The target was cytochrome b5 from Tolypocladium: MRATMSKKFSTADVAPHRDDANGYWLIIENDVYDISSFMSEHPGGDKVLKRFAGKNATKAFWKYHSESVLKRYGAKYKIGEVGEAAKL

The starting antibody Fv, with its heavy (HC) and light (LC) chains each numbered sequentially, was: VH: QVQLVQSGGEVKKPGASVKVSCKASGYNIKKHPMSWVRQAPGQGLEWMGWILPIYENTKYAQKVQGRVSMTIDTHTSTANMELRSLRSDDTAVYYCAKHDDDDDYGGDIHGMDVWGQGTTVTVSS VL: DVVMTQSPLSLPVTLGQPASISCRSSQSLLDDDGDDDLSWFQQRPGQSPRRLIYKASNRDSGVPDRFSGSGSGTDFTLKISRVEAEDVGVYYCMQDDDVPPTFGGGTKVEIK

Predicted structure:
Amino acid sequence: MRATMSKKFSTADVAPHRDDANGYWLIIENDVYDISSFMSEHPGGDKVLKRFAGKNATKAFWKYHSESVLKRYGAKYKIGEVGEAAKL
Amino acid sequence: QVQLVQSGGEVKKPGASVKVSCKASGYNIKKHPMSWVRQAPGQGLEWMGWILPIYENTKYAQKVQGRVSMTIDTHTSTANMELRSLRSDDTAVYYCAKHDDDDDYGGDIHGMDVWGQGTTVTVSS
Amino acid sequence: DVVMTQSPLSLPVTLGQPASISCRSSQSLLDDDGDDDLSWFQQRPGQSPRRLIYKASNRDSGVPDRFSGSGSGTDFTLKISRVEAEDVGVYYCMQDDDVPPTFGGGTKVEIK
Repeated sequence: MRATMSKKFSTADVAPHRDDANGYWLIIENDVYDISSFMSEHPGGDKVLKRFAGKNATKAFWKYHSESVLKRYGAKYKIGEVGEAAKL
Repeated sequence: QVQLVQSGGEVKKPGASVKVSCKASGYNIKKHPMSWVRQAPGQGLEWMGWILPIYENTKYAQKVQGRVSMTIDTHTSTANMELRSLRSDDTAVYYCAKHDDDDDYGGDIHGMDVWGQGTTVTVSS
Repeated sequence: DVVMTQSPLSLPVTLGQPASISCRSSQSLLDDDGDDDLSWFQQRPGQSPRRLIYKASNRDSGVPDRFSGSGSGTDFTLKISRVEAEDVGVYYCMQDDDVPPTFGGGTKVEIK
């Protein structure tokens, strides 16, 4: 029985998303976030976000943030999860 | 000249509270994380917690969770650590320590680069 | 919590001879930038700790070049190429890759 599935991205799909041209994406836990529209509003500035853009930021995220940050803001920026898209 | 100057030593009875202050100069206290580390007589270093002012986040070591509060007063450039319900095994030297990072918080953190001189807290009946 | 294990616990050393202190972590300290989040501190008798090394191998400003850090992942070493009298004290490694930051148990360096 098939359930509705979220969009899947490999780490290679996420990696180029670390500049203005490609947008800024992060992996936190197993989820992928497009934070391009959040860059100028992040309280810690955009430099730390650029450092982790295109990468798995899970450790850094939990070092600085409480669980409530994902609960409060995560749904707005989440675009999918880590995984491999099925091939033919 | 980055400098951390702590309040003077204190003698307390079990069950009391102590507040240790740490005045920062030479940098913006709001920009860098501040840790508190203690050292019981003849013992090693034990991290107690930190405050990250710009993210409005504190984290405390499990051993002191529920008994400790850490705050920053940006107008006086002073960090404060309060430890409540003191026990004899809270006897220690308490240090504040600034974390080094690049030019913003959440950047590349290099550990505790500047330490206060320490504040001796003695808990005895 | 990440466990930091130092050896030896006590290190008597002859003036002018090298000293080597080992630190092992219970998990890799390699962060997302490829840096090892390991620092070394010196605590001279009666003094506050002083950072010597950050990110495993970077010497702080004002730290003599006889101090060097090396290693990666889980195994790290602090070396003093020629021990001097002022090097007496306790040396601690610390990781801050994961919360909570944790210290090793310390290595007491003494002149014999």

All structures and binding outcomes here were computed predictions, and none was tested by experiment.

## Step 1: HC 55, 105 and 109

The first replacements were HC Tyr55Lys, Tyr105Ser and Ile109Val. In CDR-H2, Tyr55 had rested against target His42, Gly44, Tyr64 and His65. In CDR-H3, Tyr105 had grazed target Gly44 and Val48, and Ile109 had leaned on target Tyr64.

This variant was predicted to underperform the parent sequence, meaning the best design so far, and was dropped. It could not be placed reliably on the target. Losing the broad ring contact at HC 55 was a plausible cause, though the other replacements also removed packing surface.

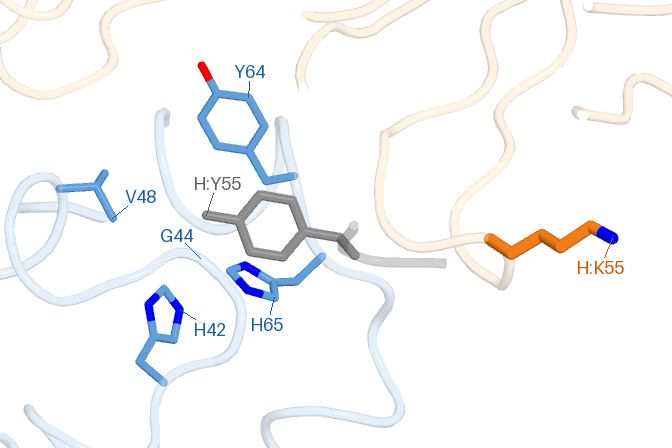
HC Tyr55Lys, overlaid on the earlier pose, with the old side chain gray, the new one orange, and target His42, Gly44, Val48, Tyr64 and His65 blue. Throughout, dashed lines are the polar contacts of just the one model drawn; a bond that most other predictions lack is treated as absent in the text.

## Step 2: HC 106 and 107

HC Gly106Ala and Gly107Ile added side chains within CDR-H3. Gly106 had brushed target Val48 and Arg51, and the Gly107 backbone had hydrogen-bonded to that arginine.

Under these replacements, predicted binding was worse, and the parent sequence stayed. No dependable pose emerged. The loop may have needed glycine's flexibility or small size, more plausibly at the hydrogen-bonding position.

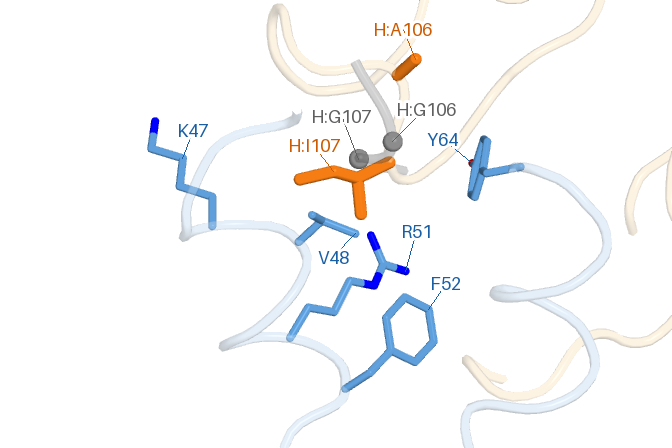
HC Gly106Ala and Gly107Ile beside target Lys47, Val48, Arg51, Phe52 and Tyr64.

## Step 3: HC 57 and 104, LC 33

HC Asn57Ser and Asp104Glu came with LC Asp33Phe. Asn57 had hydrogen-bonded to the target Tyr64 backbone, and Asp104 had just reached target Gly44. Asp33, in CDR-L1, had lain against target Arg51 and formed salt bridges with it and Lys55.

Predicted binding surpassed that of the parent sequence, and all three were kept. LC Phe33 traded the salt bridges for packing against target Arg51 and Phe52. HC Ser57 retained the hydrogen bond, and HC Glu104 skimmed target Lys47. HC Tyr105 also settled against target Arg51, while the HC Gly107 and Ile109 backbones bonded to target Tyr64. A ring can cover both an arginine and a neighbouring aromatic, which may have helped, but its share was not isolated.

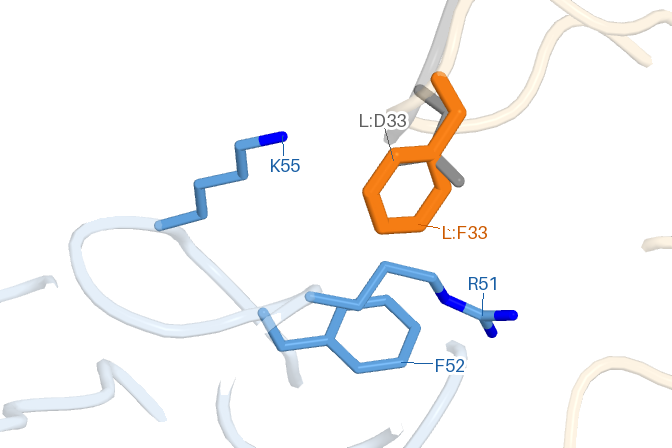
LC Asp33Phe with target Arg51, Phe52 and Lys55.

## Step 4: HC 106 and 108, LC 33

This step combined HC Gly106Leu and Asp108Leu with LC Phe33Glu. Gly106 had lightly touched target Lys47, Val48 and Arg51. Asp108 had packed and paired its charge with target Arg51, and Phe33 had covered target Arg51 and Phe52.

The variant roughly matched the parent sequence in predicted binding and was not adopted. HC Leu108 met target Val48 and Tyr64, HC Leu106 grazed Gly44, and HC Gly107 lost its bond to Tyr64. LC Glu33, Asp31 and Asp32 formed salt bridges with target Arg51, the last also with Lys55. Gains and losses apparently cancelled.

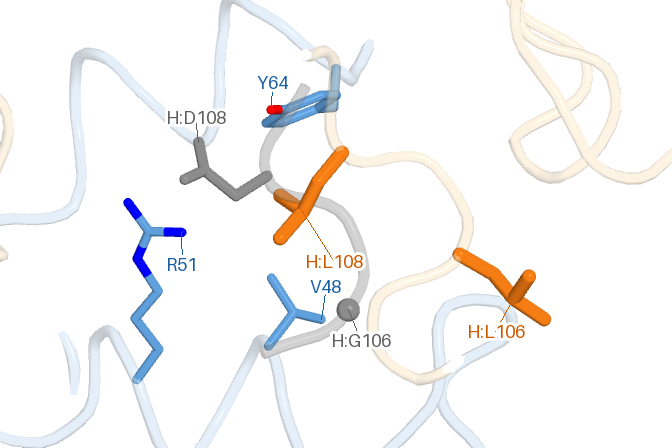
HC Asp108Leu and Gly106Leu near target Val48, Arg51 and Tyr64.

## Step 5: HC 59 and LC 98

HC Lys59Leu was paired with LC Asp98Tyr. The CDR-H2 lysine had hydrogen-bonded to the backbone of target Trp62 and His65 and lain along Lys63. The CDR-L3 aspartate had only brushed the target's own Lys59.

With this pair, predicted binding was far worse, and both were discarded. The pose was uncertain. Leucine's side chain cannot donate hydrogen bonds to backbone carbonyls, a likely cost, although the bulky tyrosine could also have interfered.

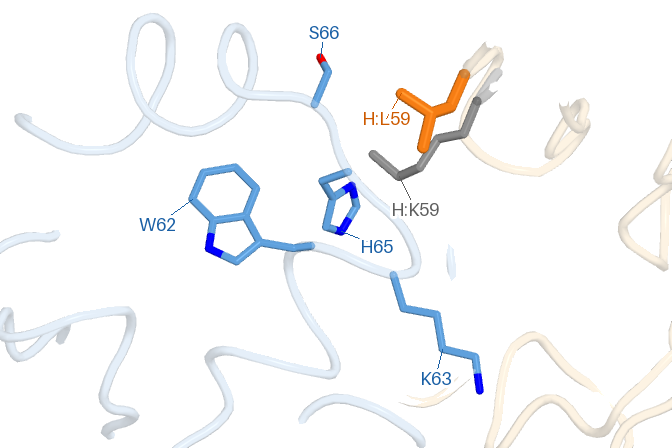
HC Lys59Leu beside target Trp62, Lys63, His65 and Ser66.

## Step 6: HC 106 and 108

HC Gly106Arg and Asp108Asn changed the glycine that had skirted target Lys47, Val48 and Arg51, and the aspartate that had formed a salt bridge with Arg51.

Modelled binding resembled that of the parent sequence, which was retained. HC Arg106 lay against target Gly44, HC Asn108 scarcely reached Tyr64, and LC Phe33 gained contact with Val48. This suggested that HC 106 had room for a large residue and that the HC 108 salt bridge was dispensable.

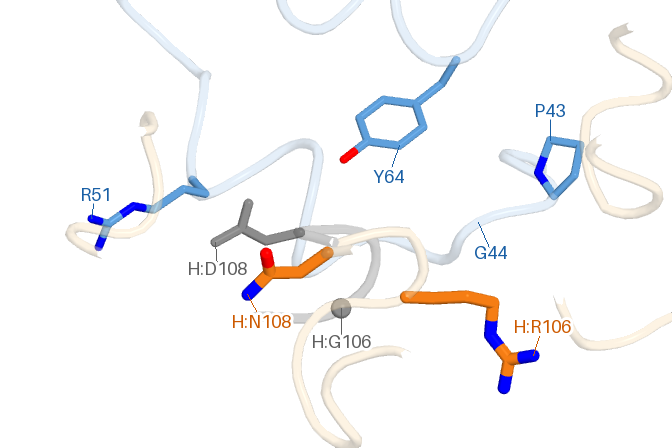
HC Gly106Arg and Asp108Asn with target Pro43, Gly44, Arg51 and Tyr64.

## Step 7: HC 57, 104 and 108

The replacements were HC Ser57Leu, Glu104Asp and Asp108Trp. On the target, the old residues had respectively bonded to the Tyr64 backbone, grazed Lys47 and paired with Arg51.

The binder carrying them was predicted to underperform the parent sequence and was set aside. HC Leu57 touched target Tyr64 and His65 without the hydrogen bond, HC Asp104 made no lasting contact, and HC Trp108 spread over target Phe52, Ala60 and Tyr64. The added packing perhaps failed to repay the lost polar bonds, or tryptophan was too large.

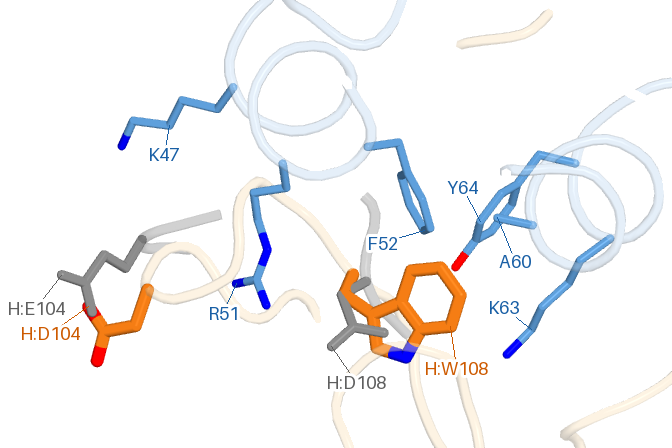
HC Asp108Trp and Glu104Asp among target Lys47, Arg51, Phe52, Ala60, Lys63 and Tyr64.

## Step 8: HC 55 and 113, LC 30

HC Tyr55Phe and Asp113His accompanied LC Leu30Val. Only Tyr55 had made steady contact with the target, at His42, Gly44, Tyr64 and His65.

Under these replacements, computed binding was worse, and none was kept. With no trustworthy pose, contacts could not explain the result. The tyrosine hydroxyl may have mattered, or the other replacements may have disturbed loop shape.

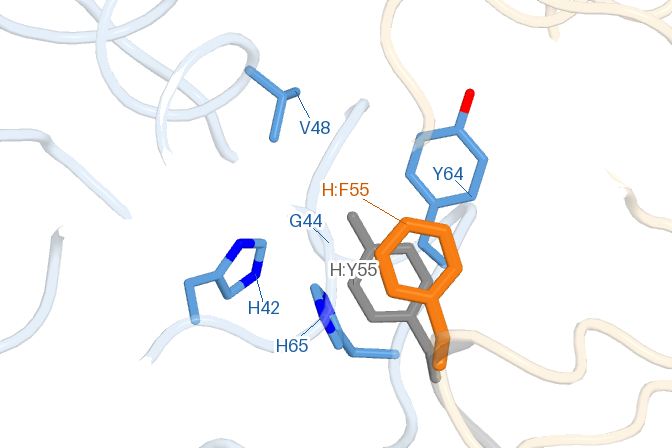
HC Tyr55Phe near target His42, Gly44, Val48, Tyr64 and His65.

## Step 9: HC 108 and 109

HC Asp108Ile and Ile109Phe altered adjacent CDR-H3 residues. Asp108 had paired with target Arg51, while Ile109 had held target Tyr64 through packing and a backbone hydrogen bond.

Predicted binding exceeded that of the parent sequence, and both were carried forward. HC Ile108 packed against target Val48 and Tyr64, and HC Phe109 preserved both interactions with Tyr64. HC Trp50 gained contact with target Tyr64, HC Tyr55 with Pro43, and HC Glu56 formed a salt bridge with Arg72. HC Leu52 and Gly107 loosened from Tyr64. A larger nonpolar surface probably suited this target tyrosine, though neither replacement was tested alone.

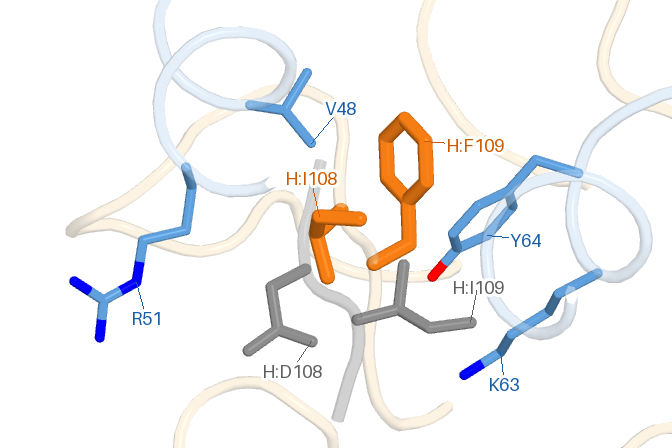
HC Asp108Ile and Ile109Phe with target Val48, Arg51, Lys63 and Tyr64.

## Step 10: HC 55 and LC 98

HC Tyr55Asp came with LC Asp98Ser. The tyrosine had spanned target His42, Pro43, Gly44, Tyr64 and His65, and the aspartate had grazed target Lys59.

This binder was predicted to fall short of the parent sequence and was dropped. Neither new residue held a target contact. HC Ser57 lost its bond to target Tyr64, HC Ile108 its packing there, and HC Glu56 its salt bridge, although HC Leu52 and LC Asp97 gained packing. A short, charged side chain likely could not fill the ring's place.

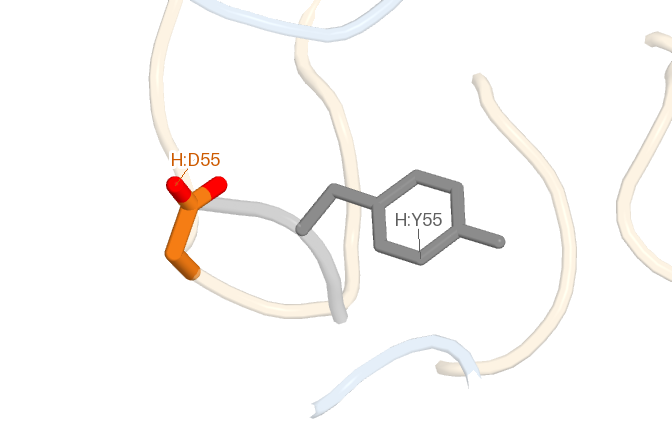
HC Tyr55Asp, with the old binder overlaid on the new pose and no target residue near enough to draw.

## Step 11: HC 52, 58 and 101

This step made HC Leu52Ile, Thr58Val and Asp101Asn. Leu52, in CDR-H2, had only skimmed target Tyr64, and the others had lacked steady contact.

With these replacements, predicted binding was better, and the variant became the parent sequence. HC Ile52 packed against target Tyr64, while the other two stayed off the target. HC Tyr105 gained contact with target Lys47 and LC Phe33 with Val48, and the LC Asp32 backbone bonded to Arg51. Isoleucine's branching may have fitted better, but indirect effects on loop shape were also possible.

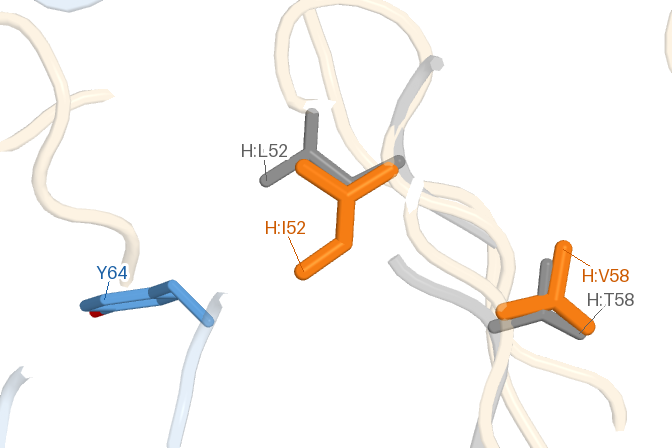
HC Leu52Ile and Thr58Val with target Tyr64.

## Step 12: HC 57 and LC 60

HC Ser57Thr was combined with LC Asp60Ser. The serine had bonded to the target Tyr64 backbone and touched His65. The aspartate, in CDR-L2, had made no stable contact.

Computed binding was similar to that of the parent sequence, so neither was kept. HC Thr57 preserved both contacts and added packing on target Tyr64, and LC Asp37 paired with target Lys63. HC Trp50 lost its packing on that lysine and HC Ile54 on target Pro43, possibly offsetting the gains.

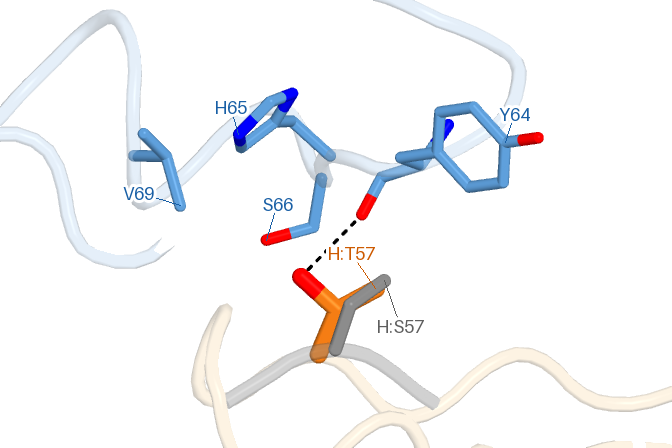
HC Ser57Thr beside target Tyr64, His65, Ser66 and Val69.

## Step 13: HC 55, LC 34 and 97

HC Tyr55Ile joined LC Gly34Asp and Asp97Lys. Tyr55 had covered target His42 through Gly44, Tyr64 and His65. Gly34 had had no steady partner, and Asp97 had formed a salt bridge with target Lys59.

The resulting binder was predicted to underperform the parent sequence by a wide margin and was discarded. No reliable pose was found. Removing the ring while setting a positive charge opposite a target lysine may have weakened two separate anchors.

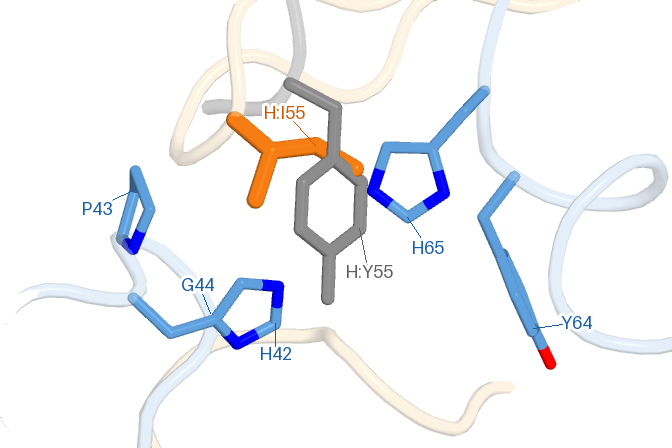
HC Tyr55Ile near target His42, Pro43, Gly44, Tyr64 and His65.

## Step 14: HC 33 and 57

HC Pro33Ala was paired with HC Ser57Thr. The CDR-H1 proline had made no lasting contact, while the serine had bonded to the target Tyr64 backbone and touched His65.

Under this pair, predicted binding was better, and both were kept. HC Thr57 again added packing on target Tyr64, and HC Ala33 stayed off the target. HC Trp50, Ile54 and Glu56 lost contacts with target Tyr64, Pro43 and Arg72, respectively, so contacts did not readily explain the gain. Comparison with step 12 hinted at an indirect benefit from alanine, unless LC Asp60Ser had masked one from threonine.

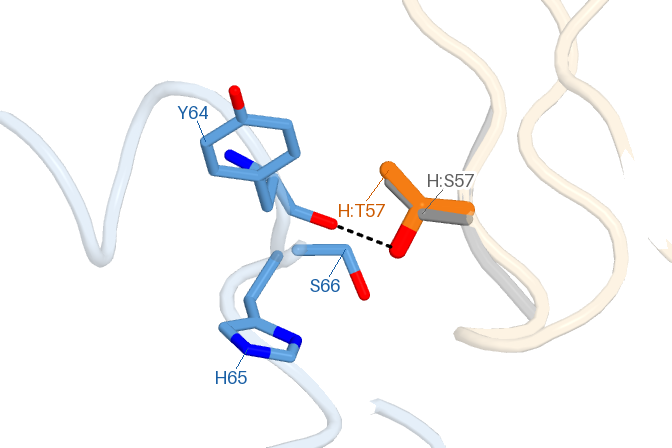
HC Ser57Thr with target Tyr64, His65 and Ser66.

## Step 15: HC 50 and 108

HC Trp50Phe and Ile108Leu changed residues that had rested on target Lys63 and Tyr64, respectively.

Predicted binding trailed that of the parent sequence, which stayed. HC Phe50 hardly reached target Lys63, and HC Leu108 packed against Val48 and Tyr64. Target Val48 also gained HC Tyr105 as a partner and lost LC Phe33. The smaller ring seemed the likelier cost, since leucine kept its packing, but the two were not separated.

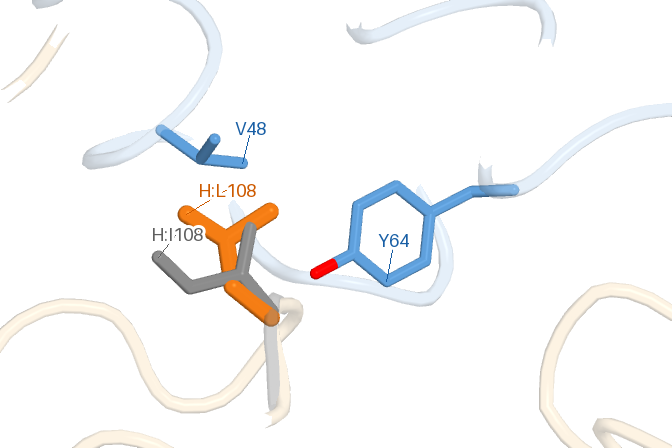
HC Ile108Leu beside target Val48 and Tyr64.

## Step 16: HC 59 and 109, LC 99

HC Lys59Gly and Phe109Trp came with LC Val99Leu. The lysine had bonded to the backbone of target Trp62 and His65. Phe109 had packed against and hydrogen-bonded to target Tyr64, and Val99 had touched target Lys63.

This binder was predicted to fall far below the parent sequence and was not kept. HC Gly59 held no contact, HC Trp109 retained packing without the backbone bond, and LC Leu99 still met target Lys63. As in step 5, losing the lysine's hydrogen bonds was a likely cause, perhaps compounded here by the larger ring.

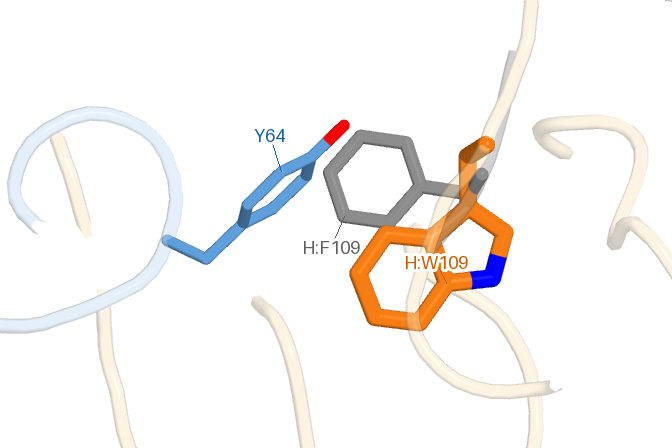
HC Phe109Trp with target Tyr64.

## Step 17: HC 108 and 109, LC 99

HC Ile108Asp and Phe109Ile restored the starting residues, alongside LC Val99Ile. Ile108 and Phe109 had packed against target Tyr64, the latter also bonding through its backbone, and Val99 had leaned on target Lys63.

Under these replacements, modelled binding was far worse, and the parent sequence stood. HC Asp108 hydrogen-bonded to target Tyr64, HC Ile109 kept only its packing, and LC Ile99 still touched Lys63. HC Tyr105 left target Lys47 and Arg51, and LC Asp32 lost its bond to Arg51. New salt bridges from HC Glu56 and Asp102 apparently did not compensate, consistent with step 9 in favoring a nonpolar pair around target Tyr64.

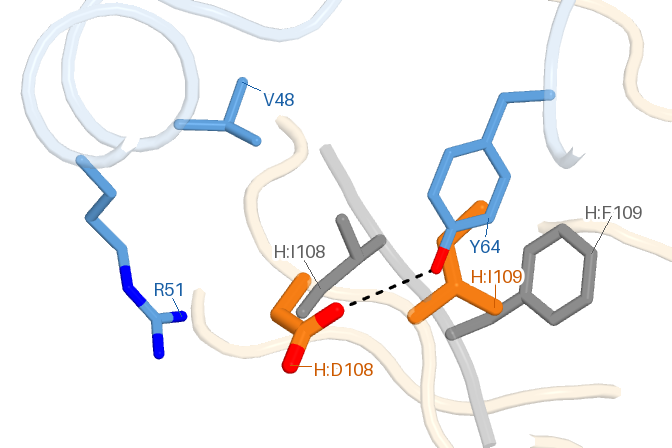
HC Ile108Asp and Phe109Ile near target Val48, Arg51 and Tyr64.

## The resulting design

The best design came from step 14. It carried HC Pro33Ala, Leu52Ile, Asn57Thr, Thr58Val, Asp101Asn, Asp104Glu, Asp108Ile and Ile109Phe, plus LC Asp33Phe. Its predicted binding was far better than the starting design's, and its interface was modelled with confidence.

Its sequence was: VH: QVQLVQSGGEVKKPGASVKVSCKASGYNIKKHAMSWVRQAPGQGLEWMGWIIPIYETVKYAQKVQGRVSMTIDTHTSTANMELRSLRSDDTAVYYCAKHDNDDEYGGIFHGMDVWGQGTTVTVSS VL: DVVMTQSPLSLPVTLGQPASISCRSSQSLLDDFGDDDLSWFQQRPGQSPRRLIYKASNRDSGVPDRFSGSGSGTDFTLKISRVEAEDVGVYYCMQDDDVPPTFGGGTKVEIK

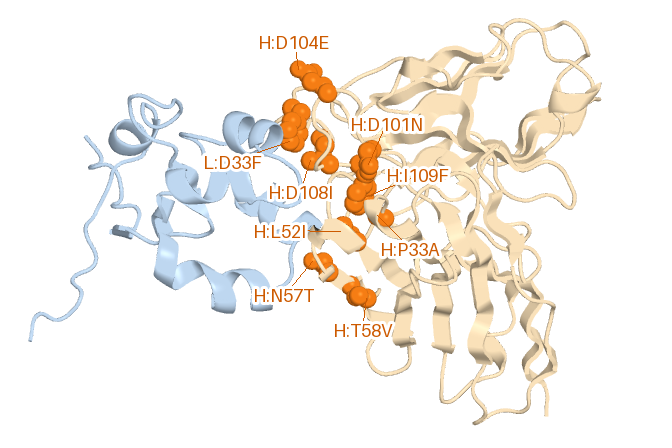
The whole final complex, with the target pale blue, the binder pale orange, and side chains that differ from the start as orange spheres.

## What the predictions favored

Because replacements always came in groups, preferences at single positions remained inferences. The predictions favored surrounding target Tyr64 with nonpolar side chains: isoleucine at HC 52 and 108, phenylalanine at HC 109, and the ring of HC Tyr55, which also covered the target's His42 to Gly44 loop. They also favored hydrogen bonds to the nearby target backbone, from HC Lys59 and a small hydroxyl-bearing residue at HC 57.

Along the target's Lys47 to Phe52 stretch, the preferred design used aromatics at HC 105 and LC 33, and extra salt bridges to target Arg51 brought no evident advantage. Target Lys59 and Lys63 were met by the acidic LC Asp97 and Asp96, with HC Trp50 and LC Val99 packing against Lys63. HC 106 tolerated large side chains.

The predictions argued most consistently against replacing HC Tyr55, even with phenylalanine, or HC Lys59. On thinner evidence, they disfavored bulk at HC 107, leucine at HC 57, a smaller ring at HC 50, tryptophan at HC 108 or 109, a return to aspartate and isoleucine at those two positions, and a positive charge at LC 97.